Designing a minibinder against a probable transcriptional regulator

The target is a probable transcriptional regulator from Alphaproteobacteria.

Target sequence: MNLSPGLFGKPNGPVNGSGDTLTPFKHQLPEHPMVPFFVMIKCQLGKTYQVADAIADAEIASEVYSTSGDYDLLVKFYVEDGSDIGHFVNEKVHPIDGIQDTKTIITFKAF

Starting binder: SNYEIVVVIREYPPETPEEEIKRDVREIIEEYRRMGFRVKELAAGRDEDKGTIIVIIILERRRPQ

All structures and binding changes here are computed predictions, not laboratory measurements.

The first trial, E11M+D47R, replaces binder residues Glu11 and Asp47, both salt-bridged to target Lys103. The change seems to hurt predicted binding badly, so the starting design remains the current lead. The binder shifts, with Met11 against target Met40 and Arg47 near Lys103. Trading charge attraction for repulsion probably explains the loss.

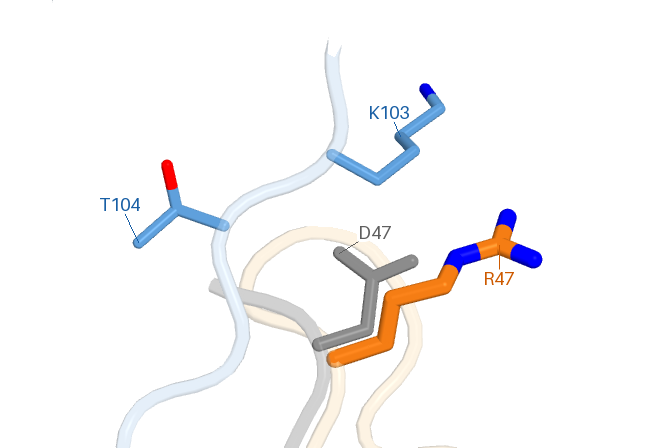
D47R beside target Lys103 and Thr104, with the old side chain gray, the new one orange and target residues blue. Here and below, any dashes link polar atoms that lie close in one sampled model; only those that persist from model to model count as bonds in the text.

Trial 2, I54M, alters a third-strand residue resting on target Ile105. The variant is predicted to perform on par with the current lead and is not kept. Met54 makes the same contact, suggesting some freedom in hydrophobic shape here.

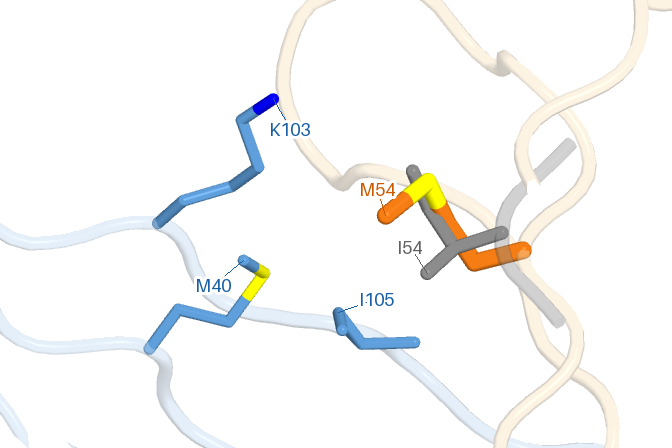
I54M with target Met40, Lys103 and Ile105.

Trial 3, E41P, removes a second-strand glutamate that pairs with target Lys76 near target Glu63. The model expects binding to fall sharply. Pro41 makes no lasting contact, and since proline lacks a backbone amide hydrogen, it may disturb the strand as well as forfeit the salt bridge.

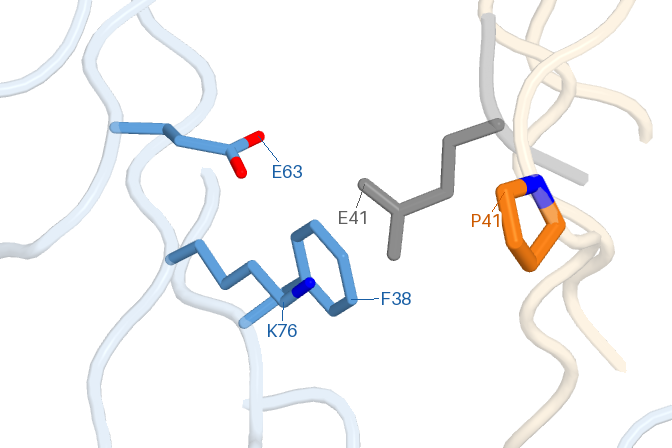
E41P with target Phe38, Glu63 and Lys76.

Trial 4 is G45M+D47Q+K50W+I54F. Binder Gly45 skims target residues Ile105 to Phe108, Asp47 and Lys50 lie by target Lys103, and Ile54 meets Ile105. The predicted consequence is greatly weakened binding. The variant cannot be placed reliably, so contacts offer no explanation.

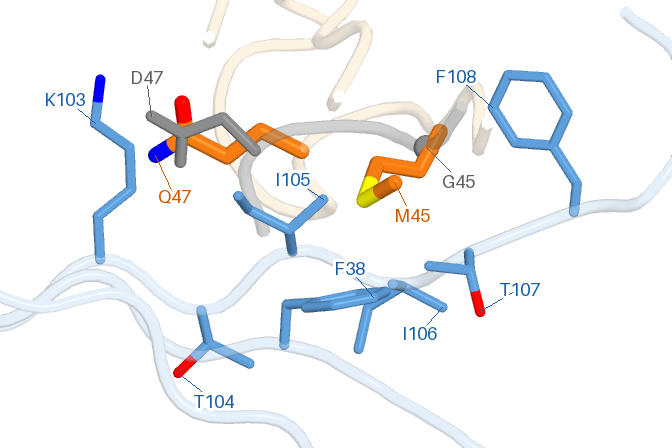
G45M+D47Q laid onto the earlier design's pose, with target Phe38 and Lys103 through Phe108.

Trial 5, G45F+I54L, changes binder residues on neighboring strands beside target Ile105. The pair seems to hurt modelled binding severely. Phe45 takes over the Ile105 contact, Leu54 only grazes target Met40, and the shifted binder loses its Glu11 salt bridge. The added ring plausibly pushes a close-fitting strand out of position.

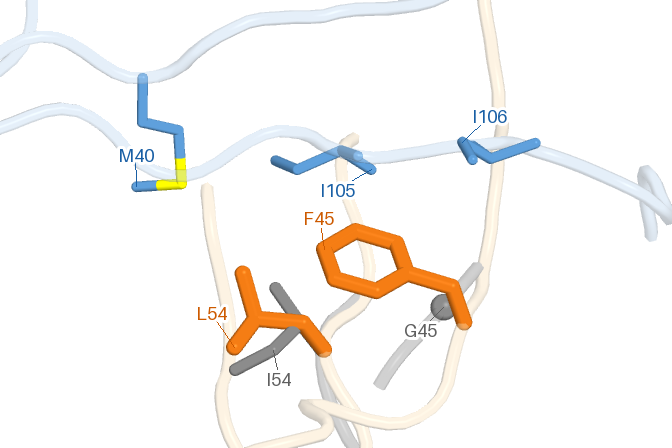
G45F+I54L with target Met40, Ile105 and Ile106, the old binder laid onto the new pose.

Trial 6, I5L+E11R+E41R+I56V, changes residues touching target Tyr65, Lys103, Lys76 and the Phe38/Leu74 patch, respectively. The variant is predicted to perform far worse than the current lead. In a shifted pose, Arg41 pairs with target Glu63 but sits near Lys76, while binder Lys40 loses its partners. Arg11 gives up Lys103 and Val56 packs loosely, so both charge and packing may contribute.

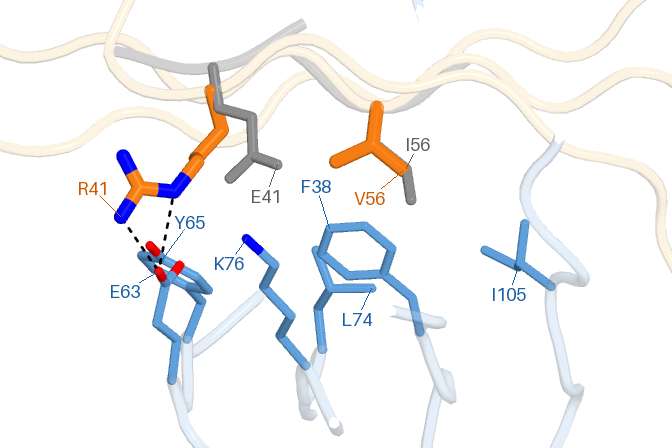
E41R+I56V with target Phe38, Glu63, Leu74 and Lys76.

Trial 7 is V7M+K22D+K40I+D47F. Binder Val7 touches target Tyr65 and Thr67, Lys22 grazes target Phe111, Lys40 bonds to target Glu63 and Tyr65, and Asp47 pairs with target Lys103. The model expects binding to fall steeply. The binder moves: Met7 reaches target Leu74, Asp22 pairs with target Lys109, and Phe47 finds hydrophobic contacts. These gains apparently cannot offset losses that include the salt bridges to Glu63 and Lys103.

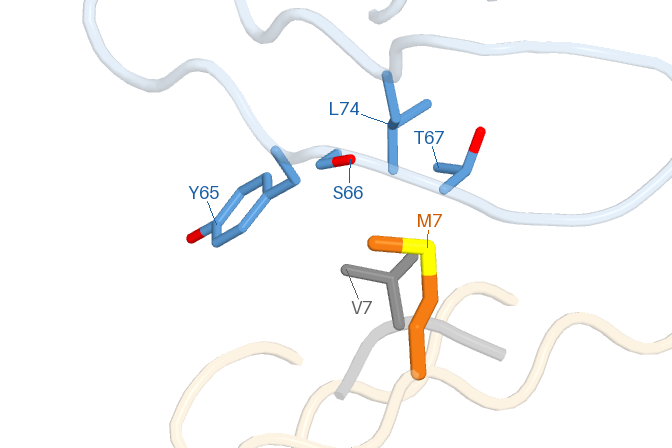
V7M with target Tyr65, Thr67 and Leu74.

Trial 8 is E18K+A44T. Glu18 on the binder's helix brushes target Phe111, while Ala44 lies against that ring and shares a backbone hydrogen bond with target Phe108. The predicted consequence is strengthened binding, and this variant becomes the current lead. Thr44 keeps those contacts and adds target Ala110, Lys18 remains peripheral, and binder Leu42 leaves Phe111. The added packing may help, but neither mutation is tested alone.

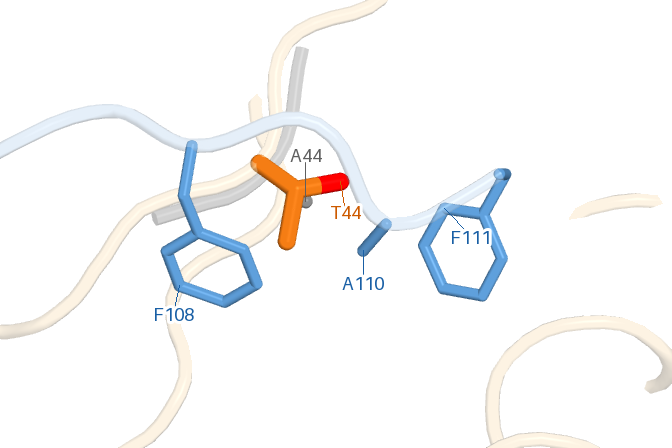
A44T with target Phe108, Ala110 and Phe111.

Trial 9, E41R+E48D+I54L+I58K, changes residues contacting target Lys76, Thr104/Ile106, Ile105 and Tyr65, respectively. The combination seems to hurt predicted binding. Asp48 and Leu54 preserve their contacts, and Lys58 hydrogen-bonds to Tyr65. However, Arg41 again faces a like charge and binder Lys40 loses its salt bridge, both plausible costs.

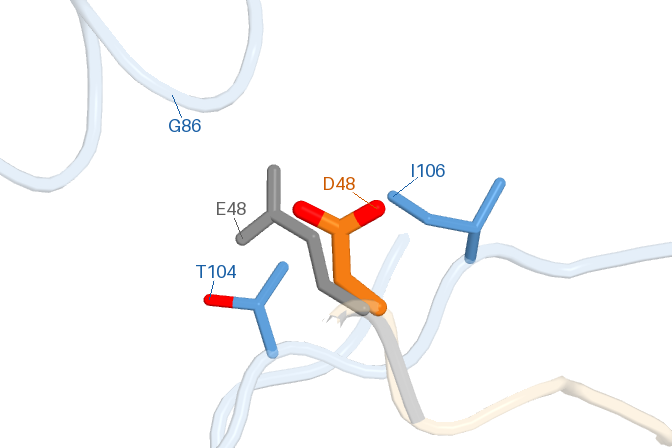
E48D with target Gly86, Thr104 and Ile106.

Trial 10, I21V+G45W, shortens a helix residue touching target Phe111 and enlarges the glycine beside target Ile105 to Phe108. In the prediction, the variant performs far worse than the current lead. No dependable pose emerges, though crowding by tryptophan would fit the earlier Gly45 replacements.

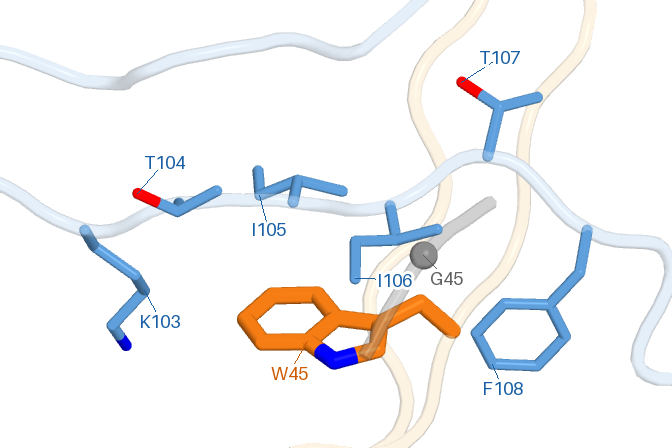
G45W with target Lys103 through Phe108.

Trial 11, K40L+G45S, removes the lysine bonded to target Glu63 and Tyr65 and gives the same glycine a small side chain. The model expects binding to drop a long way. Ser45 hydrogen-bonds to the backbone of target Ile106, but Leu40 finds no partner, and binder Ile9 and Glu11 lose their contacts. Either mutation could be responsible.

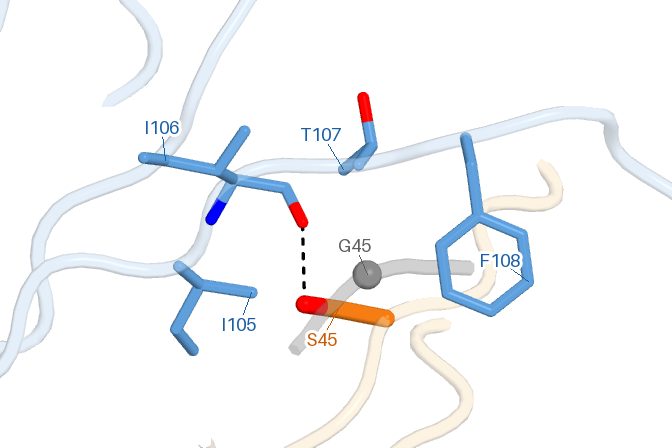
G45S with target Ile105 through Phe108.

Trial 12, V25A, trims a helix residue that has no stable target contact in the current lead. The computed consequence is stronger binding, and the mutation is carried forward. Ala25 lightly touches target Phe111, and binder Leu42 regains its packing there. A smaller side chain may let the ring settle between the binder's helix and strand.

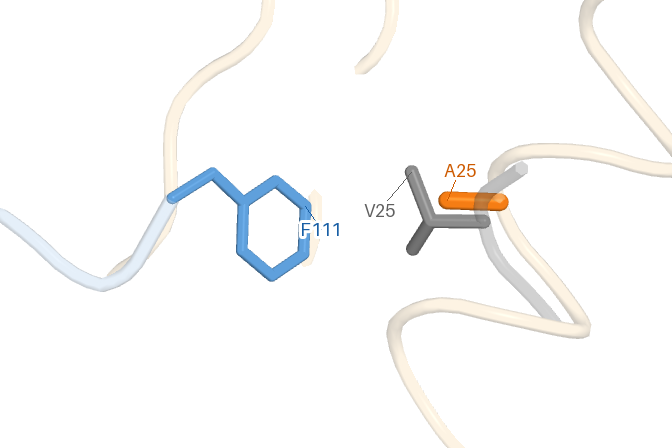
V25A with target Phe111.

Trial 13 is I21G+A25G+K40Y+I56L. Binder Ile21 and Ala25 brush target Phe111, Lys40 bonds to target Glu63 and Tyr65, and Ile56 covers target Phe38 and Leu74. The change seems to hurt predicted binding greatly. Leu56 keeps its contacts and Tyr40 hydrogen-bonds to Glu63, but the salt bridge and packing around Phe111 are lost. The glycines may also loosen the helix.

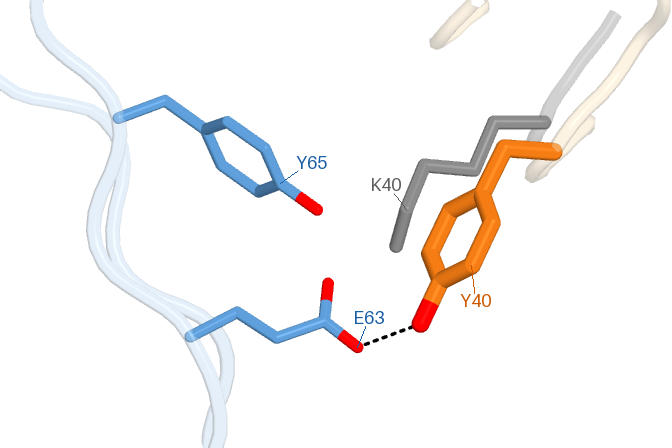
K40Y with target Glu63 and Tyr65.

Trial 14, K40Y+R46Y, repeats that lysine mutation and replaces Arg46, which rests on target Phe108 and bonds to the backbone of target Ile106. The variant is predicted to perform worse than the current lead. Tyr46 retains both interactions, while Tyr40 leaves target Glu63 and Tyr65 for target Lys10. Losing those polar bonds is a likely cause.

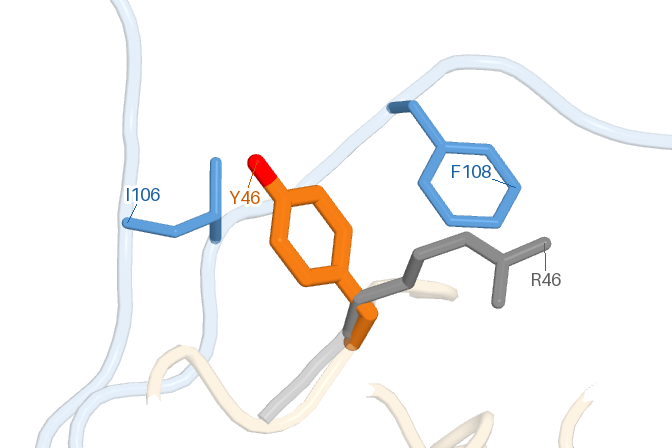
R46Y with target Ile106 and Phe108.

Trial 15, K22E, reverses the charge of a helix residue now lying against target Phe111. The model expects binding to fall. Glu22 still touches the ring, which gains binder Lys18 and loses binder Leu42. This exchange does not clearly explain the result.

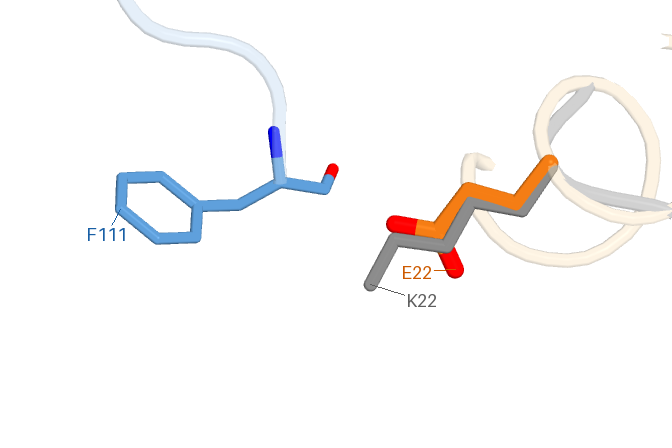
K22E with target Phe111, the old binder laid onto the new pose.

Trial 16, I9T+R46W+E48Q+I58V, changes residues contacting target Met40/Leu74, Ile106/Phe108, Thr104/Ile106 and Tyr65, respectively. The predicted consequence is weakened binding. Trp46 and Val58 keep their partners, but Thr9 scarcely reaches Met40, Gln48 loses the backbone bond to Thr104, and binder Lys40 loses its polar bonds. The cost may be spread across these sites.

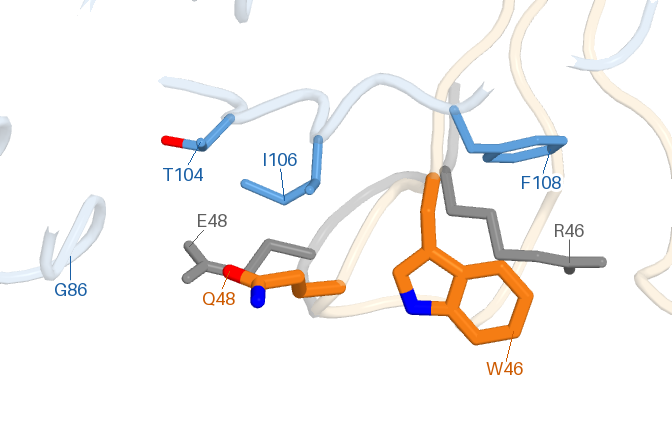
R46W+E48Q with target Thr104, Ile106 and Phe108.

Trial 17, E11D+K22R+R46N+D47N, alters both acidic partners of target Lys103, along with residues resting on target Phe111 and Phe108. The set seems to hurt modelled binding badly. Arg22 and Asn46 maintain their contacts, but neither Asp11 nor Asn47 forms a salt bridge. Reach as well as charge probably matters near Lys103.

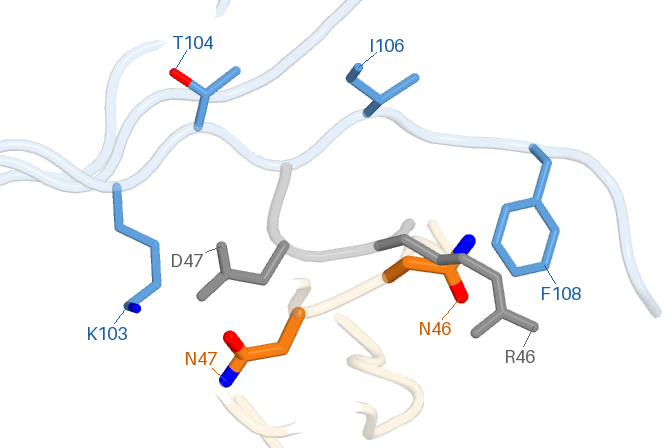
R46N+D47N with target Lys103, Ile106 and Phe108.

Trial 18 is E27R+T44A+E48M+I53L. Binder Glu27 and Ile53 have no regular target contact, Thr44 touches target Phe108 and Ala110, and Glu48 meets target Thr104 and Ile106. The variant is predicted to perform better than the current lead and replaces it. Met48 keeps the backbone bond to Thr104 and extends to target Gly86, while binder Leu53 and Lys18 meet Phe108. The restored Ala44 trades Ala110 for target Phe111, and Arg27 makes no contact. Broader hydrophobic packing is a plausible reason, though no mutation is isolated.

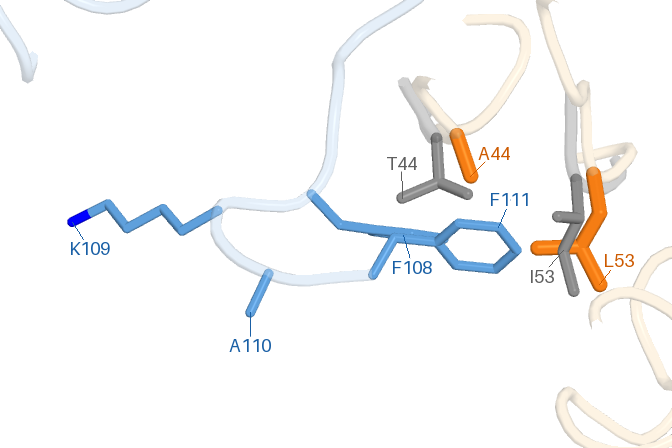
T44A+I53L with target Phe108 through Phe111.

The best design overall is therefore E18K+V25A+E27R+E48M+I53L, predicted to bind far better than the start, with a confidently modelled interface.

Final binder: SNYEIVVVIREYPPETPKEEIKRDARRIIEEYRRMGFRVKELAAGRDMDKGTLIVIIILERRRPQ

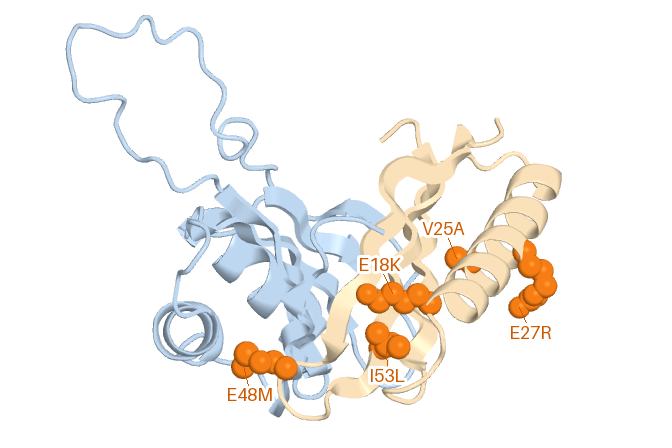
The final complex, with the target pale blue, the binder pale orange and side chains that differ from the start as orange spheres.

The predictions favor a binder whose backbone at positions 44, 46 and 48 pairs with target Phe108, Ile106 and Thr104, with glycine kept at 45. Nonpolar binder residues Ile5, Val7, Ile9, Ala43, Ile54, Ile56 and Ile58 cover the target's sheet around Phe38, Met40, Tyr65, Leu74 and Ile105. Around this core, the model prefers Glu11 and Asp47 facing target Lys103, Glu41 facing target Lys76, and Lys40 near target Glu63 and Tyr65, although that lysine keeps only its hydrogen bond in the final design. It also favors a small Ala25 near target Phe111 and, as part of a group, hydrophobic Met48 and Leu53.

The predictions argue against proline at binder position 41 and glutamate at 22. With less certainty, because the mutations come in combinations, they also disfavor replacing Gly45 or Lys40, putting arginine at 41, adding glycines to the helix, and shortening or removing the acids that face target Lys103.